An aspartate, the middle one of three in a row on a helix, was the landmark of this site on a DUF6129 domain-containing protein from Betaproteobacteria. Beside that acidic patch lay strands bearing largely hydrophobic side chains. The binder was an antibody Fv, with residues numbered sequentially along each chain. All structures and binding changes described here were predicted by computation, and none was observed in an experiment.

Target sequence: MISNDILGAVAAMVSEQGAGEAVVSTMRVRWPNLRFTYCSDDDMPPRLGPALTGPGFNLYLIANGDHCLALTKDPDVAIGVVVAEVVED

Starting heavy and light chains: VH: QVQLQESGPGLVKPSQTLSLTCTVSAYSITSGYTWNWIRQHPGKGLEWIGYISYRGRIRYNPSLKSRVTISRDTSKNQFSLKLSSVTAADTAVYYCARIAIWSDDESWGQGTTLTVSS VL: DIQMTQSPSSLSASVGDRVTITCRASQNIDFILAWYQQKPGKVPKPLIYSASRLHSGVPSRFSGSGSGTDFTLTISSLQPEDVATYFCHQLMSMPYTFGAGTKLELK

Predicted complex (target, then binder):
Amino acid sequence: MISNDILGAVAAMVSEQGAGEAVVSTMRVRWPNLRFTYCSDDDMPPRLGPALTGPGFNLYLIANGDHCLALTKDPDVAIGVVVAEVVED
Amino acid sequence: QVQLQESGPGLVKPSQTLSLTCTVSAYSITSGYTWNWIRQHPGKGLEWIGYISYRGRIRYNPSLKSRVTISRDTSKNQFSLKLSSVTAADTAVYYCARIAIWSDDESWGQGTTLTVSS
Amino acid sequence: DIQMTQSPSSLSASVGDRVTITCRASQNIDFILAWYQQKPGKVPKPLIYSASRLHSGVPSRFSGSGSGTDFTLTISSLQPEDVATYFCHQLMSMPYTFGAGTKLELK
Repeated sequence: MISNDILGAVAAMVSEQGAGEAVVSTMRVRWPNLRFTYCSDDDMPPRLGPALTGPGFNLYLIANGDHCLALTKDPDVAIGVVVAEVVED
Repeated sequence: QVQLQESGPGLVKPSQTLSLTCTVSAYSITSGYTWNWIRQHPGKGLEWIGYISYRGRIRYNPSLKSRVTISRDTSKNQFSLKLSSVTAADTAVYYCARIAIWSDDESWGQGTTLTVSS
Repeated sequence: DIQMTQSPSSLSASVGDRVTITCRASQNIDFILAWYQQKPGKVPKPLIYSASRLHSGVPSRFSGSGSGTDFTLTISSLQPEDVATYFCHQLMSMPYTFGAGTKLELK
């Protein structure tokens, strides 16, 4: 389960430190029971909307799927967050 | 079903510019995903060259960045690769691919062999 | 750059064997890894995305596992048509990089 409080805290960290592996590594220390990953927003499925939109990034939710981690829109089954960088022109 | 097809010259002389085009059918290159160029050297592994995203954003492998240009023609649903100043080291099979890391939507072209020879 | 190390570089197995191929990333790539099958003269065929998700049309004898730096492709019961070279590919950090491949042959 990923609460709005957790999403808000993650968003604040990305806003302050910038999207990248460095901020995601800090998140893993703060929430050791959650999964965090980083990628470009270019790699996200076009039909899946973000759970939270921020300046220069989007956040998406991860859940346990069949045999693997999968993207979800349901915060109740979510076990992690994708920090997706939106590169501005 | 999306289909990708490479086209290009097959043989290029050293110091010339390689130009390849990928024609995409059954999916608009502006609707999603990244549109990639990947090459495979004879008897060796695969090397990612770069992509143009559905939004038009371009990324290159830093090892090739000084010589590579990727572009698209959205009216023809095509994206293209130019590689300048080619040498024998650029001889490879060149693939175009729609890459999707979160779904089973990945699709590759058949590949086109480029030989750099004098 | 993230280096992808595959092992073994080649192996021989009999029809019906369980086959395991490994891929190790030099840095954490979470689960952002794909597996490909390539037969001689053919294009690489996507098998697995997101470390463990099967592509459509891929036989259920194929499975993938792992996260972080260590990943495994398993064929539960080898078939003659599975003779190929297998590659892993990380898609977390640019430049995206491939393993050198594992050549699988029949005994």

Binder residues are marked heavy or light, and unmarked residues belong to the target. In the starting model, heavy CDR-H2 faced the aspartates, with heavy R55 paired to D41 and heavy R57 to the central D42, while light Y96 hydrogen-bonded to D43. Heavy W102 lay against M44, P45, L71 and V82, and light CDR-L1 covered T37. Each mutant was built on the best design so far, the incumbent, and compared with it.

Mutant 1 combined light F31->M with light M92->F and ranked level with the starting design, which remained the incumbent. In CDR-L1, the phenylalanine had rested on T37 and L69, whereas methionine found no lasting partner. In CDR-L3, the new ring settled against E21, which the old methionine had only grazed. A loss and a gain may have cancelled.

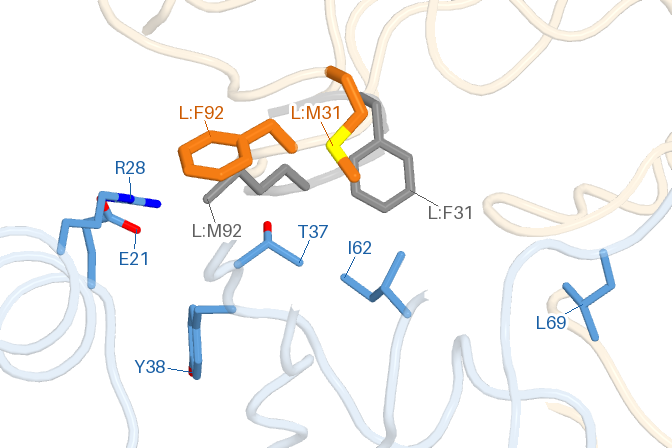
Light F31->M and light M92->F near E21, T37 and L69, with old side chains in gray, new ones in orange and target residues in blue. Here and below, any dashes link polar atoms that lie close in one sampled model; a bond that most other predictions lack is treated as absent in the text.

Mutant 2, heavy R57->Y with light R53->N, made no appreciable difference to predicted binding and was set aside. The tyrosine gave up arginine's salt bridge to D42 and its backbone hydrogen bond to V87, lying against E88 and D89 instead. In CDR-L2, asparagine touched C68 as arginine had. The salt bridge appeared to be replaceable.

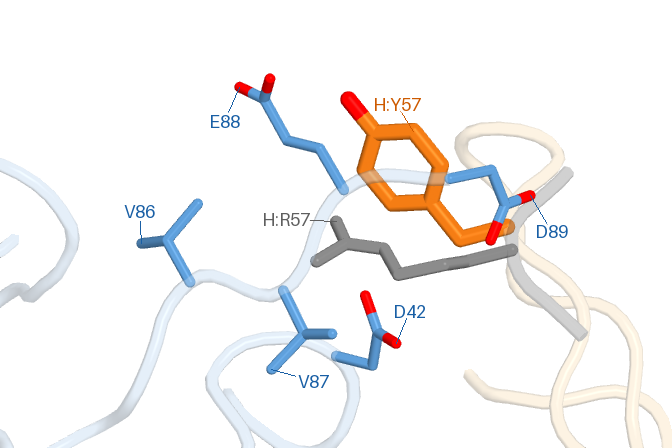
Heavy R57->Y with D42, V87, E88 and D89.

Mutant 3 carried light F31->W and light Y96->R. It was predicted to bind better and became the incumbent. Tryptophan kept the contacts with T37 and L69 and extended them to R35 and I62, as a broader ring can on a strand surface. In CDR-L3, arginine turned a hydrogen bond with D43 into a salt bridge. Both changes made chemical sense, but their contributions could not be separated.

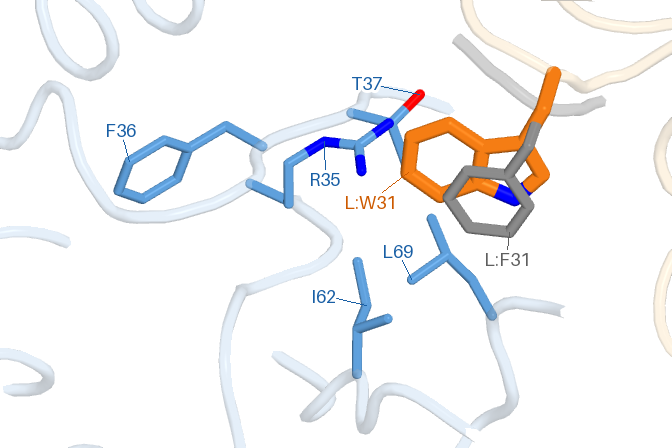
Light F31->W with R35, F36, T37, I62 and L69.

Mutant 4, heavy S53->N with heavy R57->G, scored about even with the incumbent and was not kept. Asparagine added a hydrogen bond to D42, which serine had simply touched. Glycine lost the D42 salt bridge and the contact with V87. The new bond may have compensated, or the arginine may have contributed little.

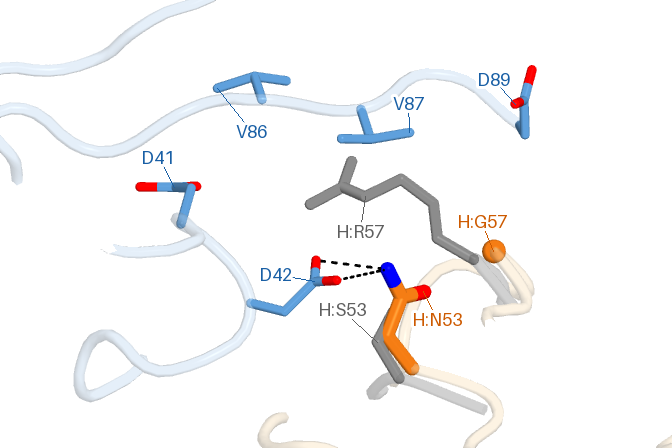
Heavy S53->N and heavy R57->G around D41, D42 and V87.

Mutant 5 paired heavy S53->H with heavy W102->N and ranked far worse. The complex could not be modelled with confidence, so its contacts were unknown. The CDR-H3 tryptophan had spanned T37, M44, P45, L71 and V82, a mostly nonpolar surface that a small amide would cover poorly. That loss was a likely cause, although histidine might also have crowded D42.

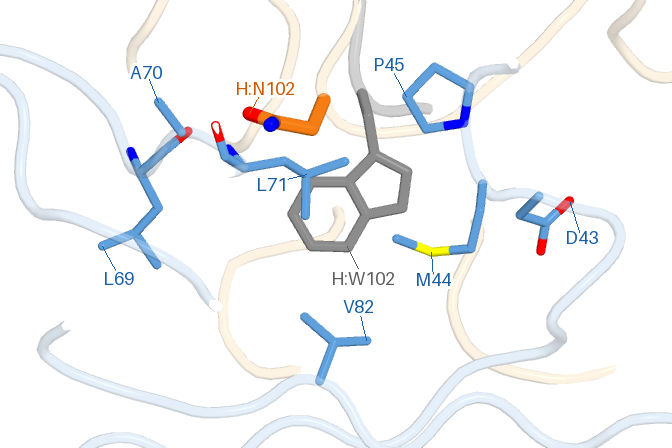
Heavy W102->N with M44, P45, L71 and V82.

Mutant 6, heavy G32->L with heavy Y51->F, was expected neither to help nor to hurt, and the incumbent stood. Leucine in CDR-H1 reached P45 and P46, where glycine had barely met the target. Phenylalanine stayed against D42 but lacked the hydroxyl to bond with it, and heavy S53 took up such a bond. Heavy W102 meanwhile slipped off P45 and L71, so contacts were rearranged without net benefit.

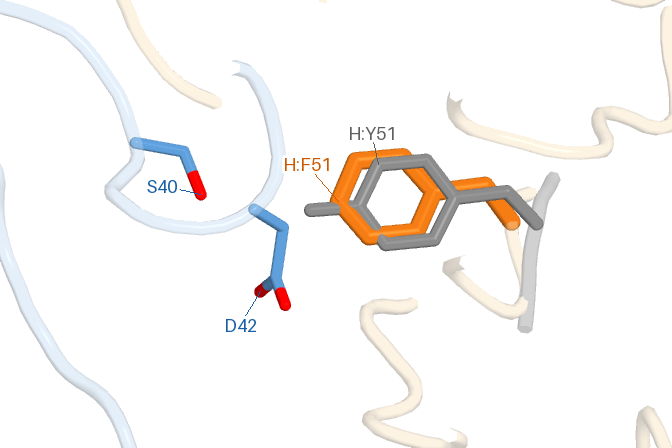
Heavy Y51->F beside S40 and D42.

Mutant 7 joined heavy S31->R to light D30->E and was predicted to bind worse. Heavy position 31 only brushed P46 with either side chain. The glutamate preserved aspartate's salt bridge to R28 and hydrogen bond to T37, but brought its charge close to E21. Repulsion between the acids was a plausible cost.

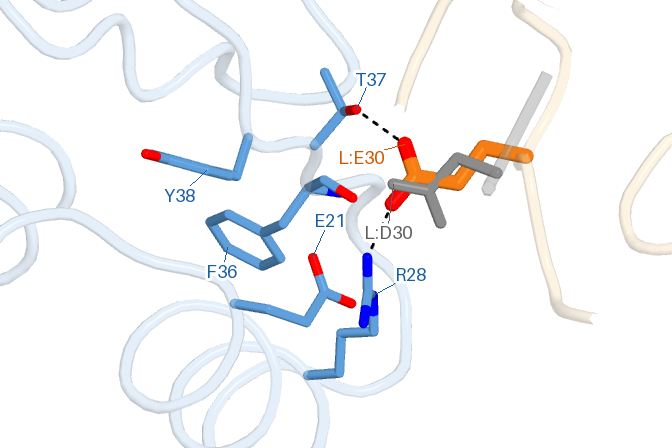
Light D30->E among E21, R28 and T37.

Mutant 8, heavy R55->K with light D30->M, scored below the incumbent. Lysine retained the salt bridge to D41. Methionine spread over E21, V24, R28, T37 and Y38, but surrendered the polar bonds to R28 and T37. Heavy W102 also lost P45, and light W31 lost I62. Wider contact at this polar spot apparently did not repay those losses.

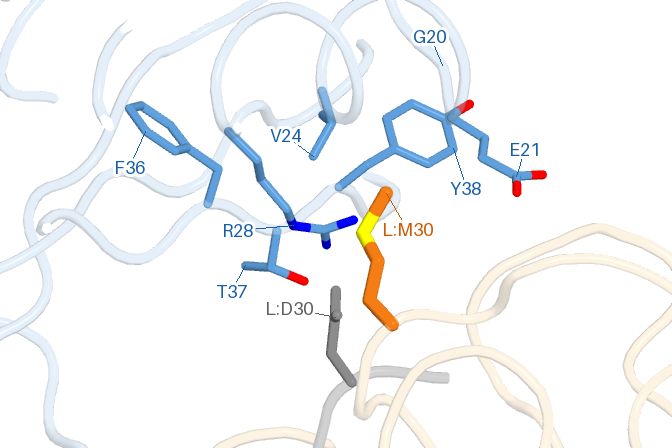
Light D30->M with E21, V24, R28, T37 and Y38.

Mutant 9 changed CDR-H1 through heavy Y27->L and heavy T34->Y, and scored far below the incumbent. No reliable binding arrangement emerged. The threonine had sat directly against D42, where a tyrosine might not fit. Heavy Y27 had scarcely touched P46, but could have supported the loop's shape. Either mutation might have been responsible.

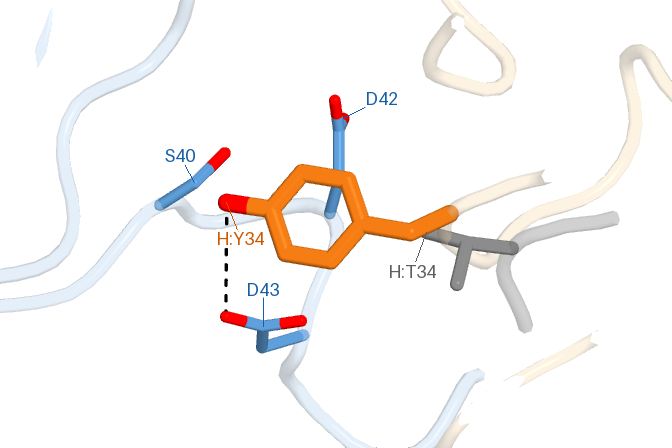
Heavy T34->Y near S40, D42 and D43.

Mutant 10, light R53->N with light S93->F, ranked better, and both mutations were carried forward. Asparagine touched C68 and hydrogen-bonded to the L69 backbone, just as arginine did in the incumbent. In CDR-L3, phenylalanine lay against E21, where serine had made no stable contact. This added packing offered an explanation, although the pairing left the credit uncertain.

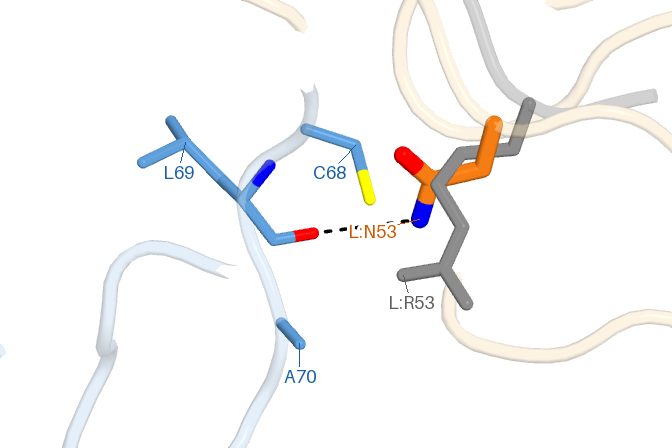
Light R53->N beside C68, L69 and A70.

Mutant 11 combined heavy Y33->Q with heavy I101->M and left predicted binding essentially unchanged, so neither was retained. Glutamine abandoned the tyrosine's contact with P46, which heavy Y54 picked up. In CDR-H3, methionine kept isoleucine's contact with D43 and also reached C39.

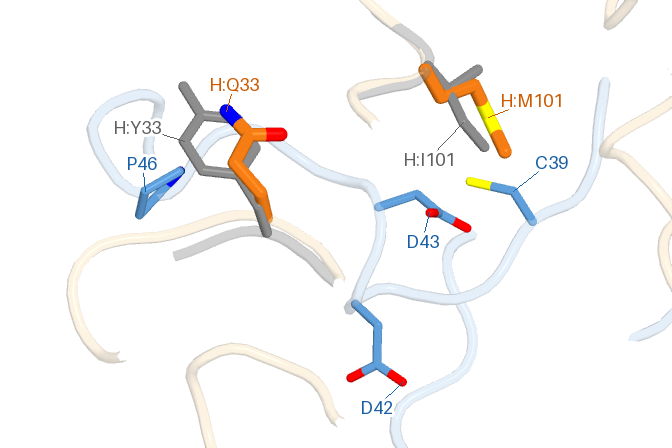
Heavy Y33->Q and heavy I101->M with C39, D42, D43 and P46.

Mutant 12, heavy I101->L with light N53->K, ranked alongside the incumbent without displacing it. Leucine, like methionine, reached both C39 and D43. Lysine kept the C68 contact and the bond to the L69 backbone. Arginine, asparagine and lysine had now all made these contacts, suggesting that they did not depend on charge.

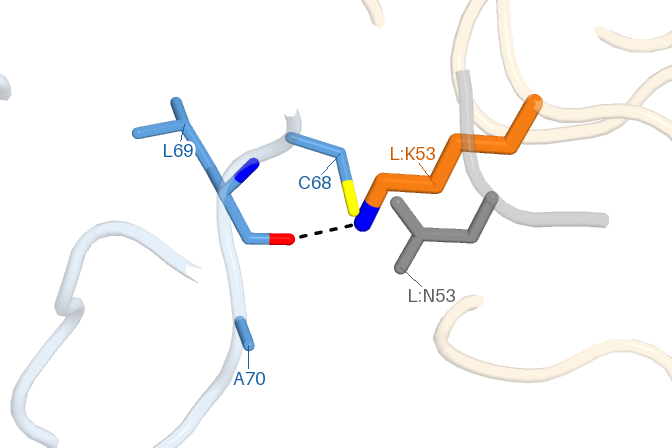
Light N53->K beside C68, L69 and A70.

Mutant 13 carried heavy I101->V and light D30->E, a combination expected to hurt binding. Valine still touched D43. Glutamate still paired with R28 but lost the hydrogen bond to T37, and it lay near E21, as the incumbent's aspartate now did too. A second setback with this glutamate, alongside a different mutation, suggested that the longer acid fitted poorly.

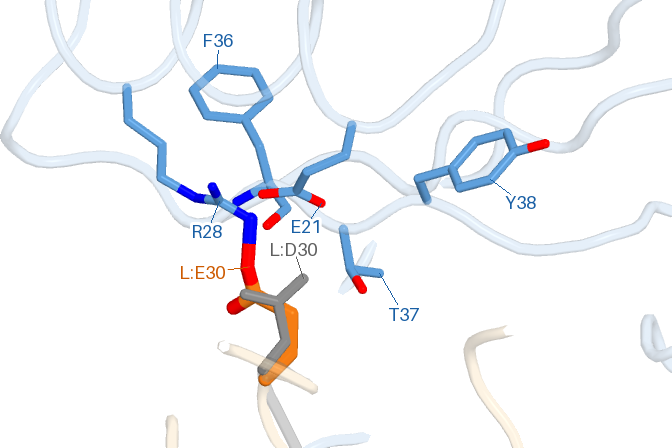
Light D30->E with E21, R28, T37 and Y38.

Mutant 14, heavy R57->S with light F93->S, scored much the same as the incumbent and was dropped. The heavy serine replaced the D42 salt bridge with a hydrogen bond and let go of V87. The light reversion removed the ring from E21, while light N28 gained a hydrogen bond to that residue. Unless these changes offset each other, light F93 mattered less than mutant 10 had implied.

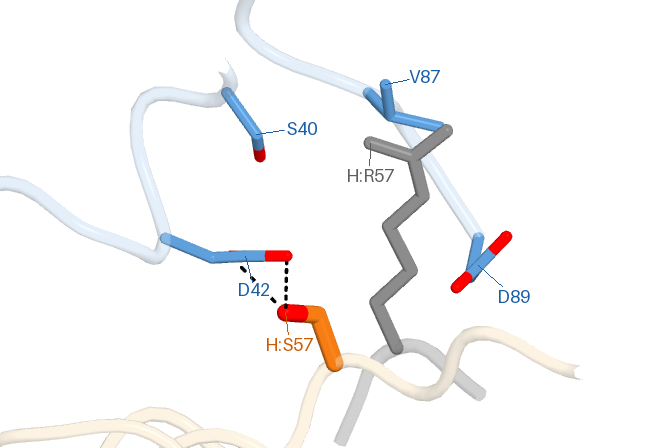
Heavy R57->S near S40, D42 and V87.

Mutant 15 brought together heavy R57->N and light D30->S. It scored above the incumbent and replaced it. Asparagine exchanged the salt bridge for a hydrogen bond to D42, stayed against V87 and bonded to its backbone. Heavy S53 and heavy Y54 also gained interactions with D42, although heavy Y51 lost its bond. The light serine hydrogen-bonded to both R28 and T37 without placing a negative charge near E21. Short, neutral side chains seemed to suit both sites, though neither mutation was tested alone.

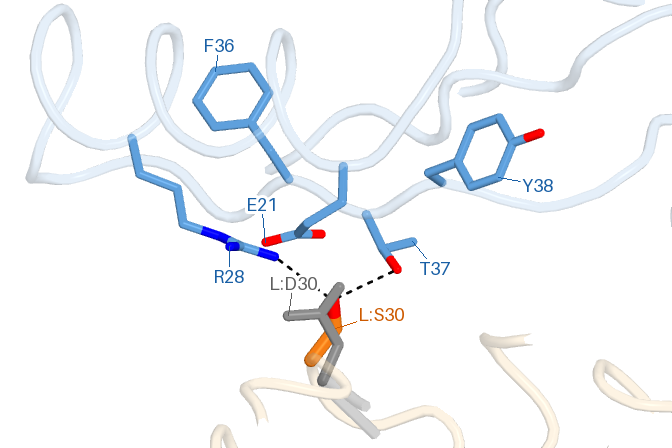
Light D30->S among E21, R28 and T37.

Mutant 16, heavy R55->K with heavy E106->D, was predicted to bind about as well, and the incumbent stayed. Lysine bridged D41 and D42 as arginine had, while neither acid at heavy position 106 engaged the target. Either positive side chain appeared to serve, which pointed to light D30->M as the likelier problem in mutant 8.

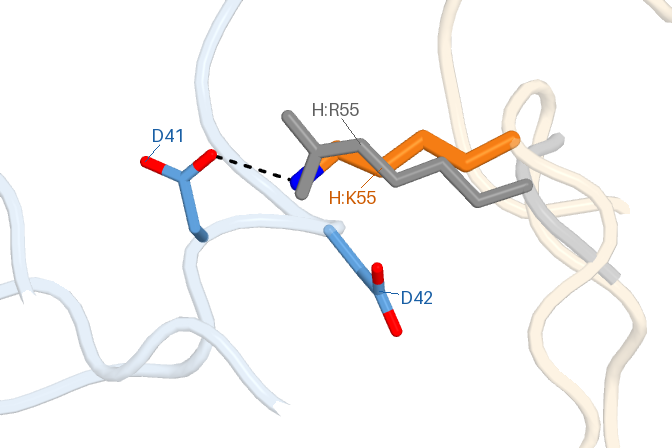
Heavy R55->K facing D41 and D42.

Mutant 17 combined light S30->D with light M92->T and was predicted to bind far worse. The restored aspartate touched T37 but made neither of serine's hydrogen bonds. Threonine still met Y38, while heavy W102 lost I62 and light W31 lost F36. Since earlier incumbents had accommodated this aspartate, the shorter, branched threonine may have shared the blame. The contacts did not fully explain so large a drop.

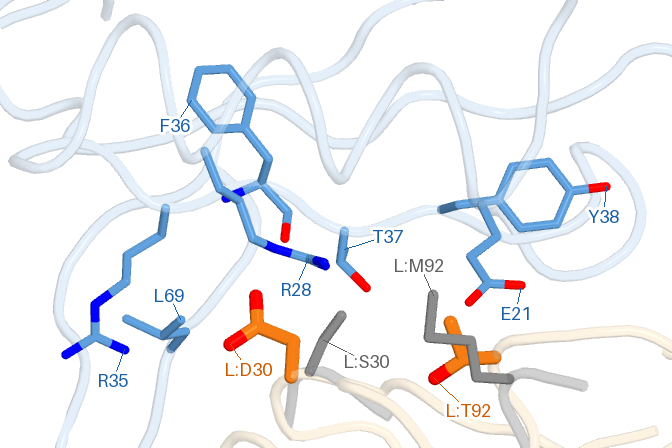
Light S30->D and light M92->T with E21, R28, T37 and Y38.

Mutant 18, light S30->R with light S52->V, ranked far worse. Arginine formed a salt bridge with E21 but came close to the like-charged R28 and lost serine's hydrogen bonds. In CDR-L2, valine pressed on C68, which serine had only skimmed. Both tryptophans lost the same contacts as in mutant 17, and light I32 left T37. Repulsion and added bulk may have disturbed the surrounding fit.

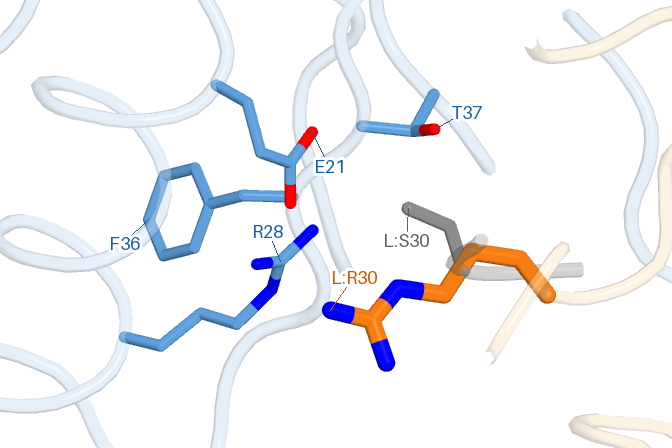
Light S30->R with E21, R28, F36 and T37.

The best design overall was mutant 15, which carried heavy R57->N together with light D30->S, F31->W, R53->N, S93->F and Y96->R. It was predicted to bind far better than the starting design, and its interface was modelled with confidence.

Final heavy and light chains: VH: QVQLQESGPGLVKPSQTLSLTCTVSAYSITSGYTWNWIRQHPGKGLEWIGYISYRGNIRYNPSLKSRVTISRDTSKNQFSLKLSSVTAADTAVYYCARIAIWSDDESWGQGTTLTVSS VL: DIQMTQSPSSLSASVGDRVTITCRASQNISWILAWYQQKPGKVPKPLIYSASNLHSGVPSRFSGSGSGTDFTLTISSLQPEDVATYFCHQLMFMPRTFGAGTKLELK

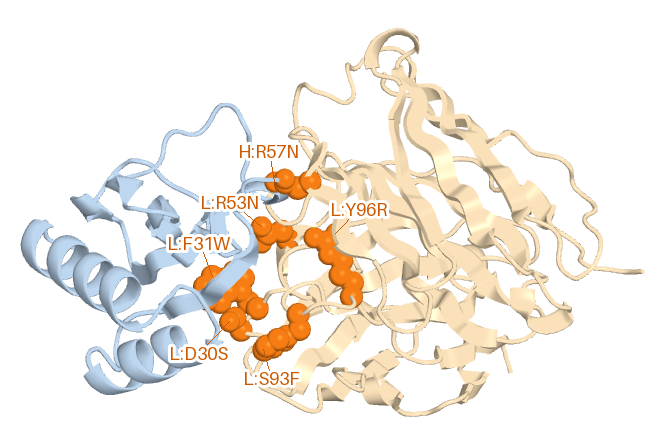
The whole final complex, with the target in pale blue, the binder in pale orange and side chains that differ from the start as orange spheres.

The predictions favored a binder that met the acidic helix with both positive charges and neutral hydrogen-bonding groups. Arginine or lysine at heavy 55 served D41 and D42, and arginine at light 96 served D43. Around D42, the best design used compact polar residues, heavy T34, S53 and N57, although heavy 57 tolerated many replacements. Large aromatic rings suited the adjoining surface, with heavy W102 over C39, M44, I62, L71 and V82, and light W31 across R35, F36, T37, I62 and L69. At light 30, between the opposite charges of E21 and R28, a small, neutral hydrogen-bonding side chain was favored.

Heavy 101 accepted isoleucine, leucine or methionine, and light 53 accepted several polar residues able to bond to the L69 backbone. Light F93 added contact with E21 of uncertain value. Because mutations came in pairs, the warnings were also inferences. The predictions argued against long or charged side chains at light 30, a small polar replacement for heavy W102 and a bulky ring at heavy 34, and gave reason for caution about shortening light M92.